Antibody interface review: the YD repeat-containing protein from Eubacteriales

This site on the YD repeat-containing protein from Eubacteriales mixes aromatic and aliphatic side chains with arginines and lysines, many of them on loops. A binder has to cover the nonpolar surface while leaving the neighbouring charges either in water or paired with polar partners.

The target sequence is: MKLIGYREANFRPDNGKGEEIKGYMIYLGNEIDPRRGGGMEAERQYLTQSKIDREGISLPELCGKDVNVYYNRYGKIASIRPMDD

The starting antibody Fv is: VH: EVQLVESGGDLVKPGGSLKLSCAASGFTFSDSVMSWVRQTPDKRLEWVATINNVGDRSYYPDTVKGRFTISRDNAKNTLYLQMSSLKSEDTAMYYCTRTANYVIEPNYGMDYWGQGTSVTVSS VL: NIMMTQSPSSLAVSAGEKVTMNCKSSQSLLDDDGYGNNLAWYQQKPGQSPKLLIYWASTRDSGVPDRFTGSGSGTDFTLTISSVQTEDLAVYYCHQGLGDNDDTFGGGTKLEIK

Computed backbone of the complex, before any changes:
């Protein structure tokens, strides 16, 4: 899975009544099997600033590279790390 | 209008098998995390299985792991629970539940529950 | 797993009285991302399936009367009914679904109306 890009995206939960959550929309891609199509299958995910800080994630360093993404039971990103050589 | 309708509950003997179904309507089924929750005769609620929106990751407590399989057919808007090696402890009302799971927003708990389908495991 | 303990197991009150029931978790329910507390309250009336009342410890689900109030943080949570109505006869369950562990429910609090 490749980190294609990221952009700042902030929101307020509870229909705008909660405290602002800061984070990034991230864009991930997987190559489509060339026998079945072409290019990349894309997905959007959200990564909070608090998780970035806690996990020591550097989106600028990861951008354009292959990454391993780990999801929790509800499909939220638990961790994102550079793929080992 | 969101609806979840479970079916397939029955009386079975220990060691038997059963497949439960949950028909979903009134929402985009493929956008939701789906779960099975059971209520035992003593009225306790126990989580049984969760499956992600595309159906390629599933999760179970140790009490049912290896015996139960959750699955979904997003083309038919249907959730399944395949149960095998059934025990008397599996006797319960089985509920199909939805958790809305949006990319940015946190999940909102199990915001819809079906009416349940009754499973009795008895000699 | 996170153990969820509710108290009292049952109580009986007159209509119009204030009711408080508690849920305690064996670990903090604060979301790793800082979204708040992942704690939900469900109401189950006799012969019915559970219904979501409160999510994220304190947010009422749509259509839930404002007499229902969720509060608390970390490991200690409270559901309060400010003026109990006869239709509030139910069992109330707390639930955590943080996602990094198995979902767990409290044992329930049965509310009876005298």
């Amino acid at each position: 899975m490749k980190l294609i890009g990221y952009r700042e995206a902030n929101f307020r939960p509870d229909n705008g009544k909660g405290e602002e959550i800061k984070g990034y929309m991230i864009y991930l891609g997987n190559e489509i099997d060339p026998r079945r199509g072409g290019g990349m299958e894309a997905e959007r995910q959200y990564l909070t600033q608090s998780k970035i800080d806690r996990e020591g994630i550097s989106l600028p360093e990861l951008c354009g590279k292959d990454v391993n993404v780990y999801y929790n039971r509800y499909g939220k990103i638990a961790s994102i790390r550079p793929m080992d050589d | 209008e969101v609806q979840l309708v479970e079916s397939g509950g029955d009386l079975v003997k220990p060691g038997g098998s059963l497949k439960l179904s949950c028909a979903a309507s009134g929402f985009t089924f493929s956008d939701s995390v789906m779960s099975w929750v059971r209520q035992t005769p003593d009225k306790r609620l126990e989580w049984v299985a969760t499956i992600n929106n595309v159906g390629d990751r599933s999760y179970y407590p140790d009490t049912v792991k290896g015996r139960f399989t959750i699955s979904r057919d997003n083309a038919k808007n249907t959730l399944y629970l395949q149960m095998s090696s059934l025990k008397s402890e599996d006797t319960a009302m089985y509920y199909c539940t939805r958790t809305a799971n949006y990319v940015i927003e946190p999940n909102y708990g199990m915001d819809y529950w079906g009416q349940g389908t009754s499973v009795t495991v008895s000699s | 797993n996170i153990m969820m303990t509710q108290s009292p197991s049952s109580l009986a009150v007159s209509a119009g009285e204030k009711v408080t029931m508690n849920c305690k978790s064996s670990q903090s329910l604060l979301d790793d991302d800082g979204y708040g507390n992942n704690l939900a309250w469900y109401q189950q009336k006799p012969g019915q399936s559970p219904k979501l009342l409160i999510y994220w410890a304190s947010t009422r689900d749509s259509g839930v009367p404002d007499r229902f109030t969720g509060s608390g943080s970390g490991t200690d949570f409270t559901l309060t009914i400010s003026s109990v109505q006869t239709e509030d006869l139910a069992v109330y369950y707390c639930h955590q679904g943080l996602g990094d562990n198995d979902d767990t429910f409290g044992g329930g609090t049965k509310l009876e109306i005298k």

Every structure and binding outcome here is a prediction, with no affinity measurement behind it. Binder residues are marked HC (heavy chain) or LC (light chain), and unmarked residues belong to the target. Numbering runs sequentially along each chain and follows no antibody scheme. Each trial modifies the incumbent, the best design so far, and its replacements are kept only if they improve on it.

Trial 1 combines HC I104V with LC Y35D. The isoleucine, in CDR-H3, rests against F11, M25 and Y46, and the tyrosine, in CDR-L1, covers F11, I21 and T48. The pair underperforms in silico, and no reliable binding geometry emerges. Shortening one side chain and charging the other probably leaves this nonpolar patch poorly covered.

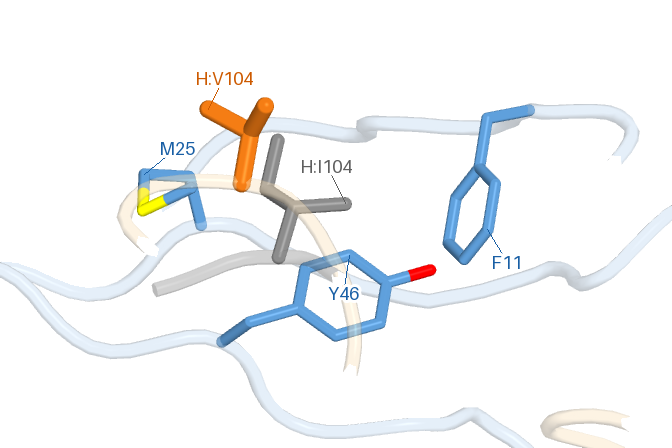
HC I104V, with the old side chain gray, the new one orange and target residues F11, M25 and Y46 blue. Dashes in these pictures mark polar contacts in a single prediction; some don't hold up in repeat predictions, and the text doesn't count them.

Trial 2, LC Y35T/N101H, changes the same tyrosine and a CDR-L3 asparagine that only grazes R73. The variant is inferior by the score, and its placement is uncertain. Threonine plausibly cannot span the surface that the ring covers, though the histidine may also contribute.

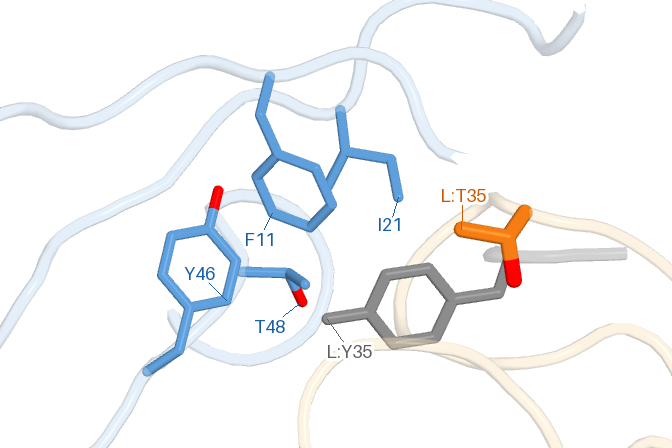
LC Y35T beside target F11, I21, Y46 and T48.

In trial 3, HC R57L replaces a CDR-H2 arginine lying against Y71, and LC D102G replaces a CDR-L3 aspartate salt-bridged to R73. Together they are expected to hurt. The complex is too uncertain to read, but lost charge pairing or a loop loosened by glycine could be responsible.

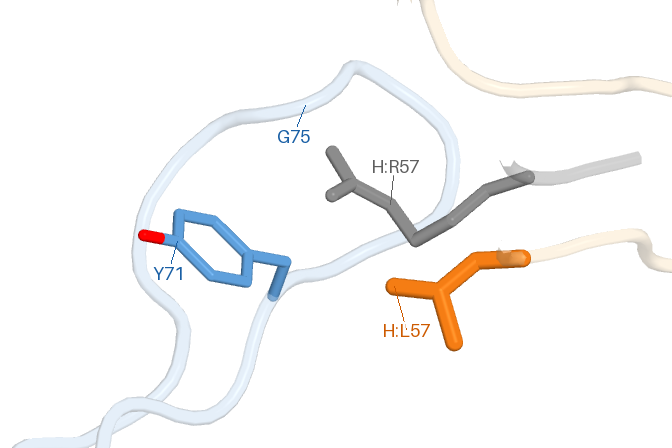
HC R57L near target Y71 and G75.

Trial 4 makes HC I104L and LC D33W/D103F. The isoleucine sits in the F11 patch, LC D33 touches T48 and pairs with K51, and LC D103 hydrogen-bonds to Y74. This set is predicted to be harmful, and it yields no dependable contacts. Bulky aromatics may fit badly where aspartates had polar partners, and leucine branches differently from isoleucine.

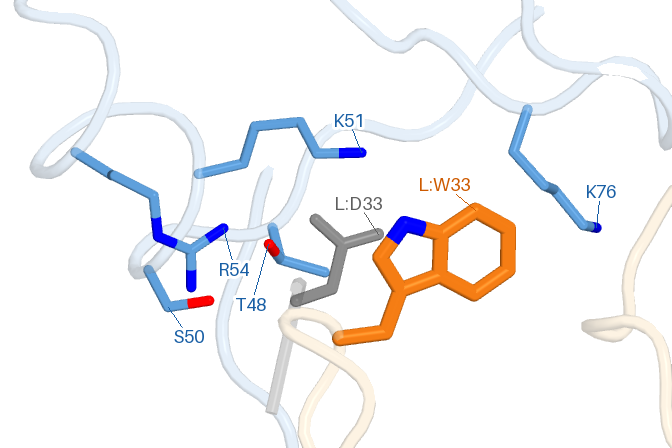
LC D33W laid onto the incumbent's pose, with target T48, S50, K51, R54 and K76.

Trial 5 joins HC N101Y to LC D33A/Y35I. The CDR-H3 asparagine hydrogen-bonds to K76 and the Y74 backbone, while the LC residues supply the K51 salt bridge and the ring over F11, I21 and T48. The variant is inferior by the score and has no trustworthy placement. A likely cost is that the new side chains cannot reproduce those polar bonds.

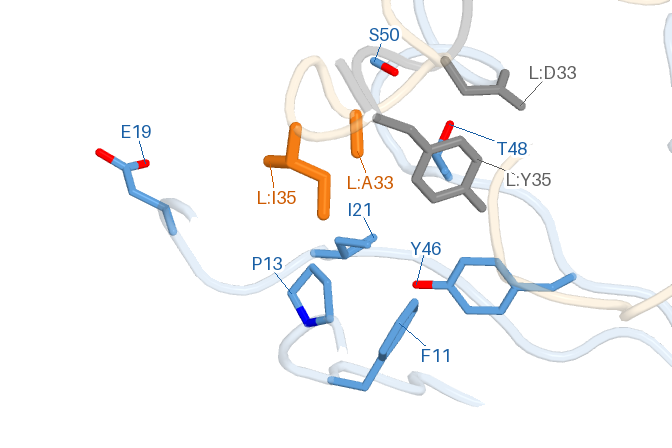
LC D33A/Y35I among target F11, I21, Y46, T48 and S50.

Trial 6 makes HC V103I and LC D32S/G99N. The valine contacts M25, R44 and Q45, and the aspartate and glycine use their backbones to bond to R54 and R73, respectively. This design outperforms the start in silico and becomes the incumbent. Each new residue keeps the same partners, so the extra carbon of isoleucine may simply fill the space better, although its effect is not isolated. Elsewhere, HC E105 gains contact with P13, HC P106 with K76 and HC Y108 with Y74. HC R57 leaves Y71, HC E105 loses its backbone bond to K76, and LC D102 no longer pairs with R73.

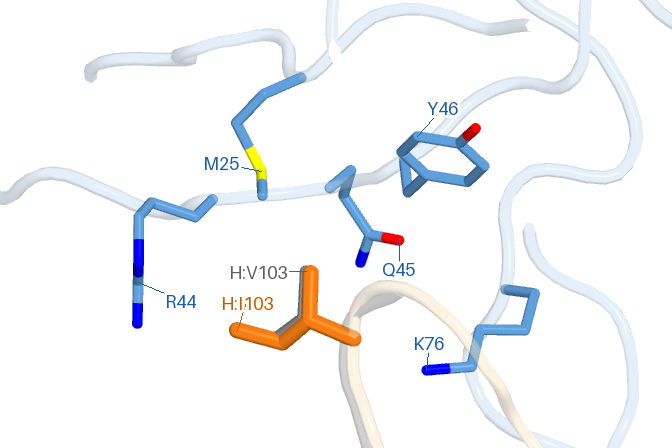
HC V103I with target M25, R44, Q45, Y46 and K76.

Trial 7 pairs HC E105Y with LC N38V. The glutamate lies against F11 and P13, and the asparagine brushes Y74. The combination is predicted to be harmless but no help, so it is not kept. The tyrosine additionally reaches I21, while the valine makes no lasting contact. LC S32 loses its packing against R54 and LC Y35 leaves F11, which may cancel the gain.

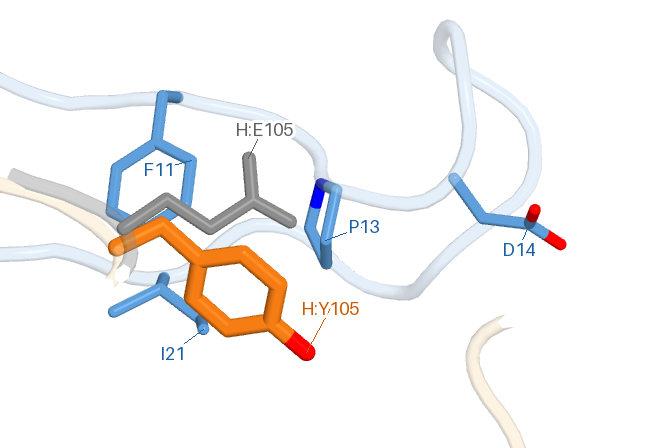
HC E105Y with target F11, P13, D14 and I21.

Trial 8 makes HC I104V in the F11 patch, along with LC R60G/D103Y. In the incumbent, LC R60 of CDR-L2 forms a salt bridge and a backbone bond with D14, and LC D103 pairs with R73. The result is far inferior by the score, with no credible docking. Removing both charge pairs while trimming a nonpolar contact probably weakens several parts of the interface at once.

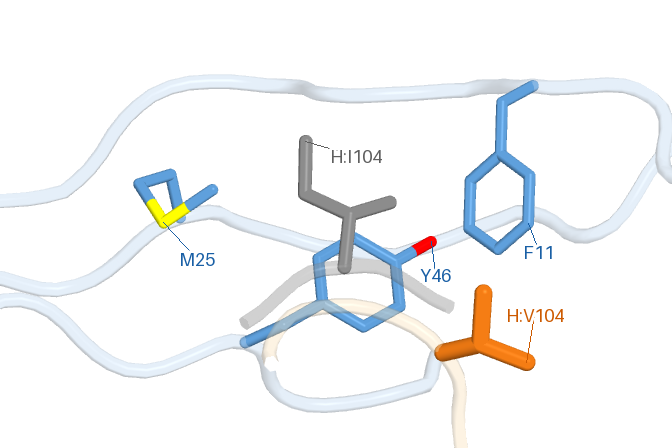
HC I104V facing target F11, M25 and Y46.

Trial 9 tests HC I103M and LC S32Q/N99D. The isoleucine touches M25, R44 and Q45, and the LC backbones bond to R54 and R73. These replacements are expected to hurt. Glutamine adds hydrogen bonds to S50 and R54, aspartate switches from R73 to N72, and methionine loses Q45. Neighbouring contacts also rearrange, and the CDR-H3 packing gained in trial 6 disappears. The added hydrogen bonds apparently do not repay the altered fit.

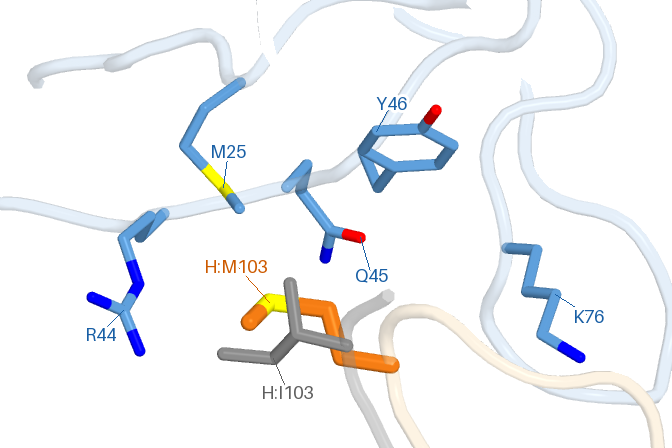
HC I103M with target M25, R44, Q45, Y46 and K76.

Trial 10, HC S30K/E105Y, changes a CDR-H1 serine with no regular target partner and the glutamate beside F11 and P13. It underperforms in silico. The lysine finds no partner, the tyrosine touches F11 and P13 without reaching I21, and LC D33 loses a hydrogen bond to N72. These small shifts do not clearly explain the decline.

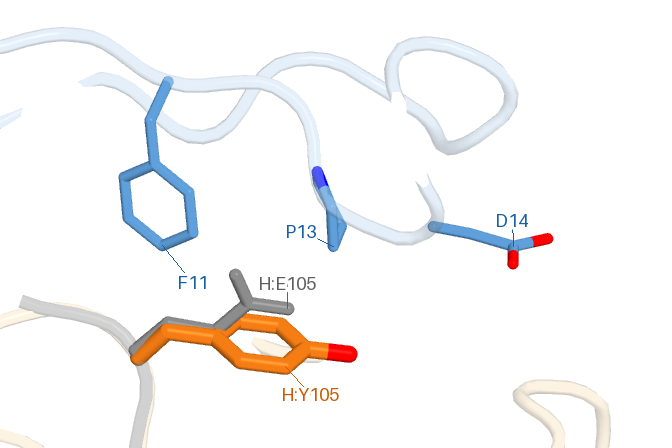
HC E105Y near target F11, P13 and D14.

Trial 11 combines HC N52D/I104N with LC Y35G. HC N52 only skims R73, HC I104 occupies the F11 patch, and LC Y35 now covers F11, Y46 and T48. The set is predicted to be very harmful, and the binding mode is unresolved. Stripping nonpolar bulk from both loops over the same patch is the likeliest cause.

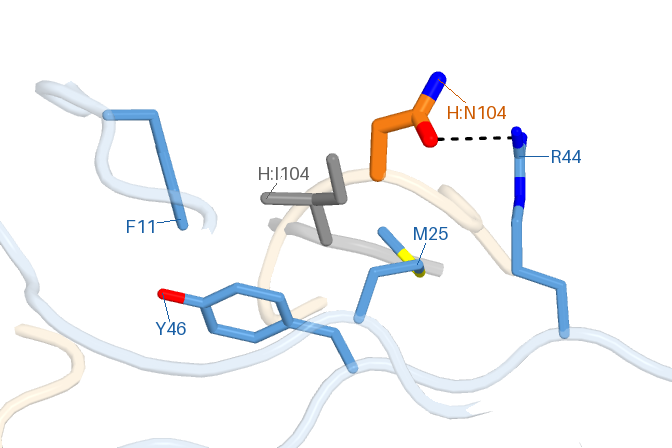
HC I104N with target F11, M25, R44 and Y46.

Trial 12 makes HC V33E/Y59Q and LC D100Y. The valine contacts Y74, the tyrosine lies along R73, and the aspartate both touches and hydrogen-bonds to R73. The variant underperforms badly in silico and cannot be placed with confidence. All three replacements border one target loop, so they may jointly disrupt the pocket that receives it.

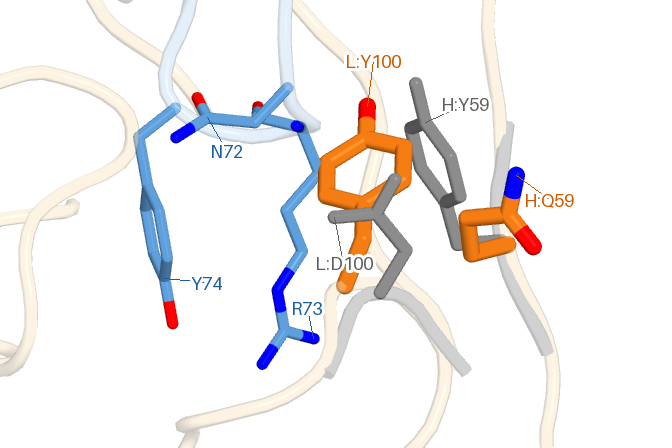
LC D100Y and HC Y59Q laid onto the incumbent's pose, with target N72, R73 and Y74.

Trial 13 introduces HC I104Y and LC N38A/G97E. The isoleucine meets F11, M25 and Y46, the asparagine is at the edge of Y74, and the glycine backbone bonds to R73 and Y74. By the score this design is inferior, and its contacts are indeterminate. Tyrosine and glutamate may be too large for positions so close to the target.

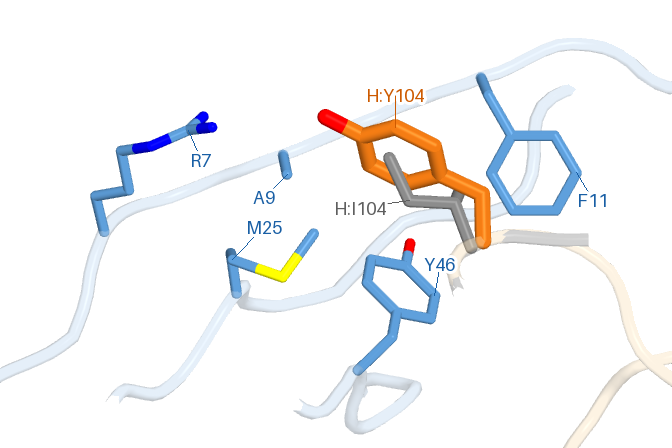
HC I104Y among target R7, A9, F11, M25 and Y46.

Trial 14 makes HC D56A/E105N and LC N99Y. The aspartate has no steady partner, the glutamate touches F11 and P13, and the asparagine backbone bonds to R73. The combination is expected to hurt greatly. Without a reliable structure, crowding by the tyrosine and the shorter reach of HC N105 are only possible explanations.

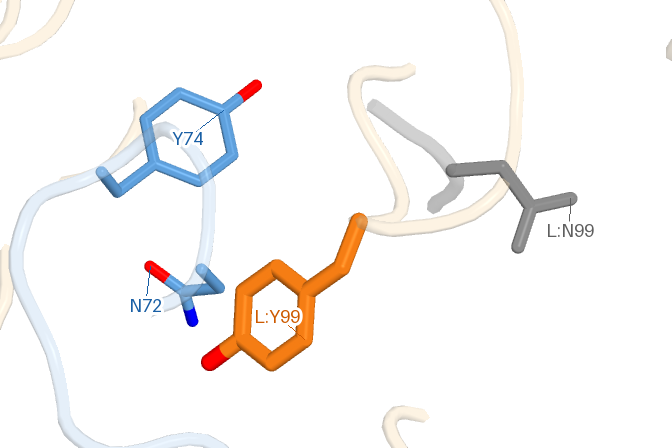
LC N99Y beside target N72 and Y74.

Trial 15 tests HC V33Y and LC Y35E/L98D. The valine meets Y74, the tyrosine covers F11, Y46 and T48, and the leucine lightly touches R73. The design is far inferior by the score and has no well-defined docking. A carboxylate probably suits the aromatic patch poorly, and the new ring may crowd Y74.

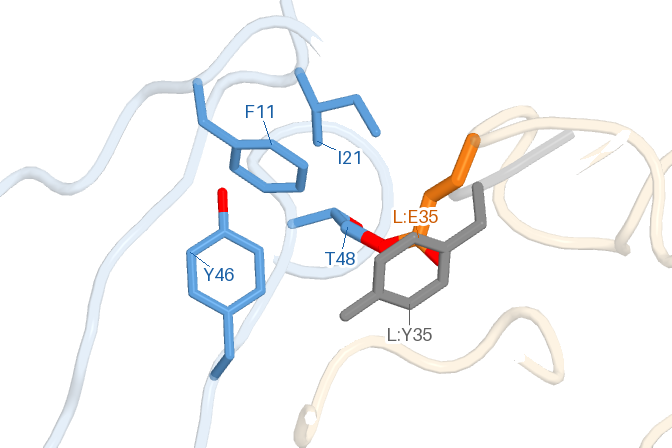
LC Y35E with target F11, I21, Y46 and T48.

Trial 16, HC Y102D/E105Y/N107K, stays within CDR-H3. The tyrosine backbone bonds to K76, the glutamate contacts F11 and P13, and the asparagine has no lasting partner. This variant outperforms the incumbent by a wide margin in silico and replaces it. HC D102 keeps the backbone bond, HC Y105 extends to I21, and HC K107 makes no steady contact. HC I103 gains a backbone bond to K76, while LC Y35 leaves F11 and LC G97 loses its bond to Y74. Because HC E105Y brings no net gain in trials 7 and 10, its companions probably matter, perhaps by placing negative charge near K76 or by settling the loop.

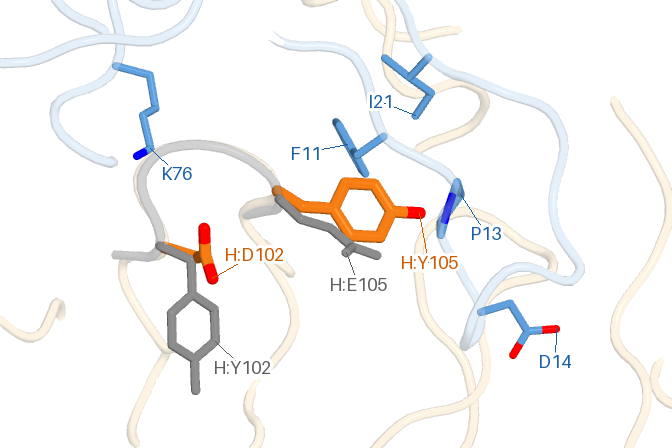
HC Y102D/E105Y with target F11, P13, D14, I21 and K76.

Trial 17 is LC D33S/N101D. The aspartate pairs with K51, hydrogen-bonds to N72 and bonds through its backbone to T48, whereas the asparagine has no persistent contact. The pair is predicted to be helpful and is kept. Serine retains only the T48 bond, the new aspartate finds no partner, and the backbone bonds from HC I103 to K76 and from LC N99 to R73 vanish. The contacts do not account for this gain.

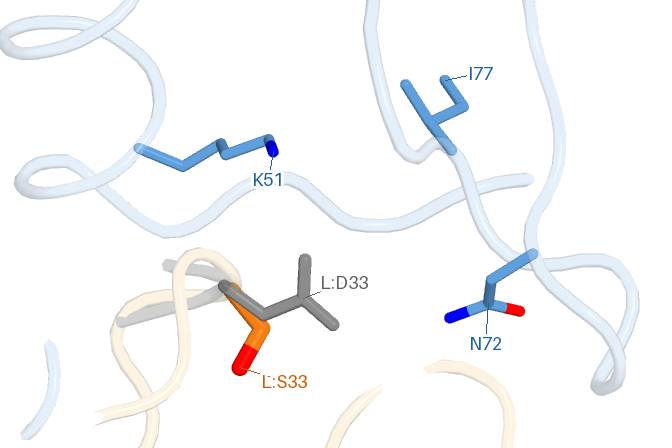
LC D33S near target K51, N72 and I77.

The best design is that of trial 17, carrying HC Y102D/V103I/E105Y/N107K and LC D32S/D33S/G99N/N101D. It is far superior to the start by the score, and its interface is predicted with confidence.

Its sequence is: VH: EVQLVESGGDLVKPGGSLKLSCAASGFTFSDSVMSWVRQTPDKRLEWVATINNVGDRSYYPDTVKGRFTISRDNAKNTLYLQMSSLKSEDTAMYYCTRTANDIIYPKYGMDYWGQGTSVTVSS VL: NIMMTQSPSSLAVSAGEKVTMNCKSSQSLLDSSGYGNNLAWYQQKPGQSPKLLIYWASTRDSGVPDRFTGSGSGTDFTLTISSVQTEDLAVYYCHQGLNDDDDTFGGGTKLEIK

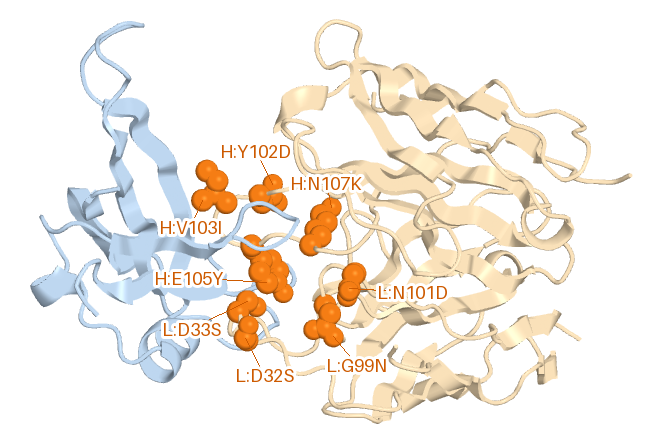
The final complex, with the target pale blue, the binder pale orange and side chains that differ from the start as orange spheres.

The predictions favor nonpolar cover for the patch around F11, M25 and Y46: isoleucines at HC 103 and HC 104, tyrosine at LC 35, and tyrosine at HC 105 when accompanied by HC D102 and HC K107. Around R73, Y74 and K76 they favor mixed chemistry. HC V33, HC T99 and HC Y108 surround Y74, HC Y59 lies along R73, and HC N101, LC D100 and LC D103 supply hydrogen bonds and charge pairing. At the rim, LC R60 pairs with D14 and LC D66 with K17, while serines suffice at LC 32 and LC 33, where the backbone does the bonding.

The predictions argue against reshaping HC I104, removing the LC Y35 ring, or adding bulky aromatics to CDR-L3 beside R73 and Y74. Since replacements always come in groups, these are patterns and not isolated effects. Salt bridges are not all worth protecting, as those from LC D33 and LC D102 both disappear in designs predicted to improve.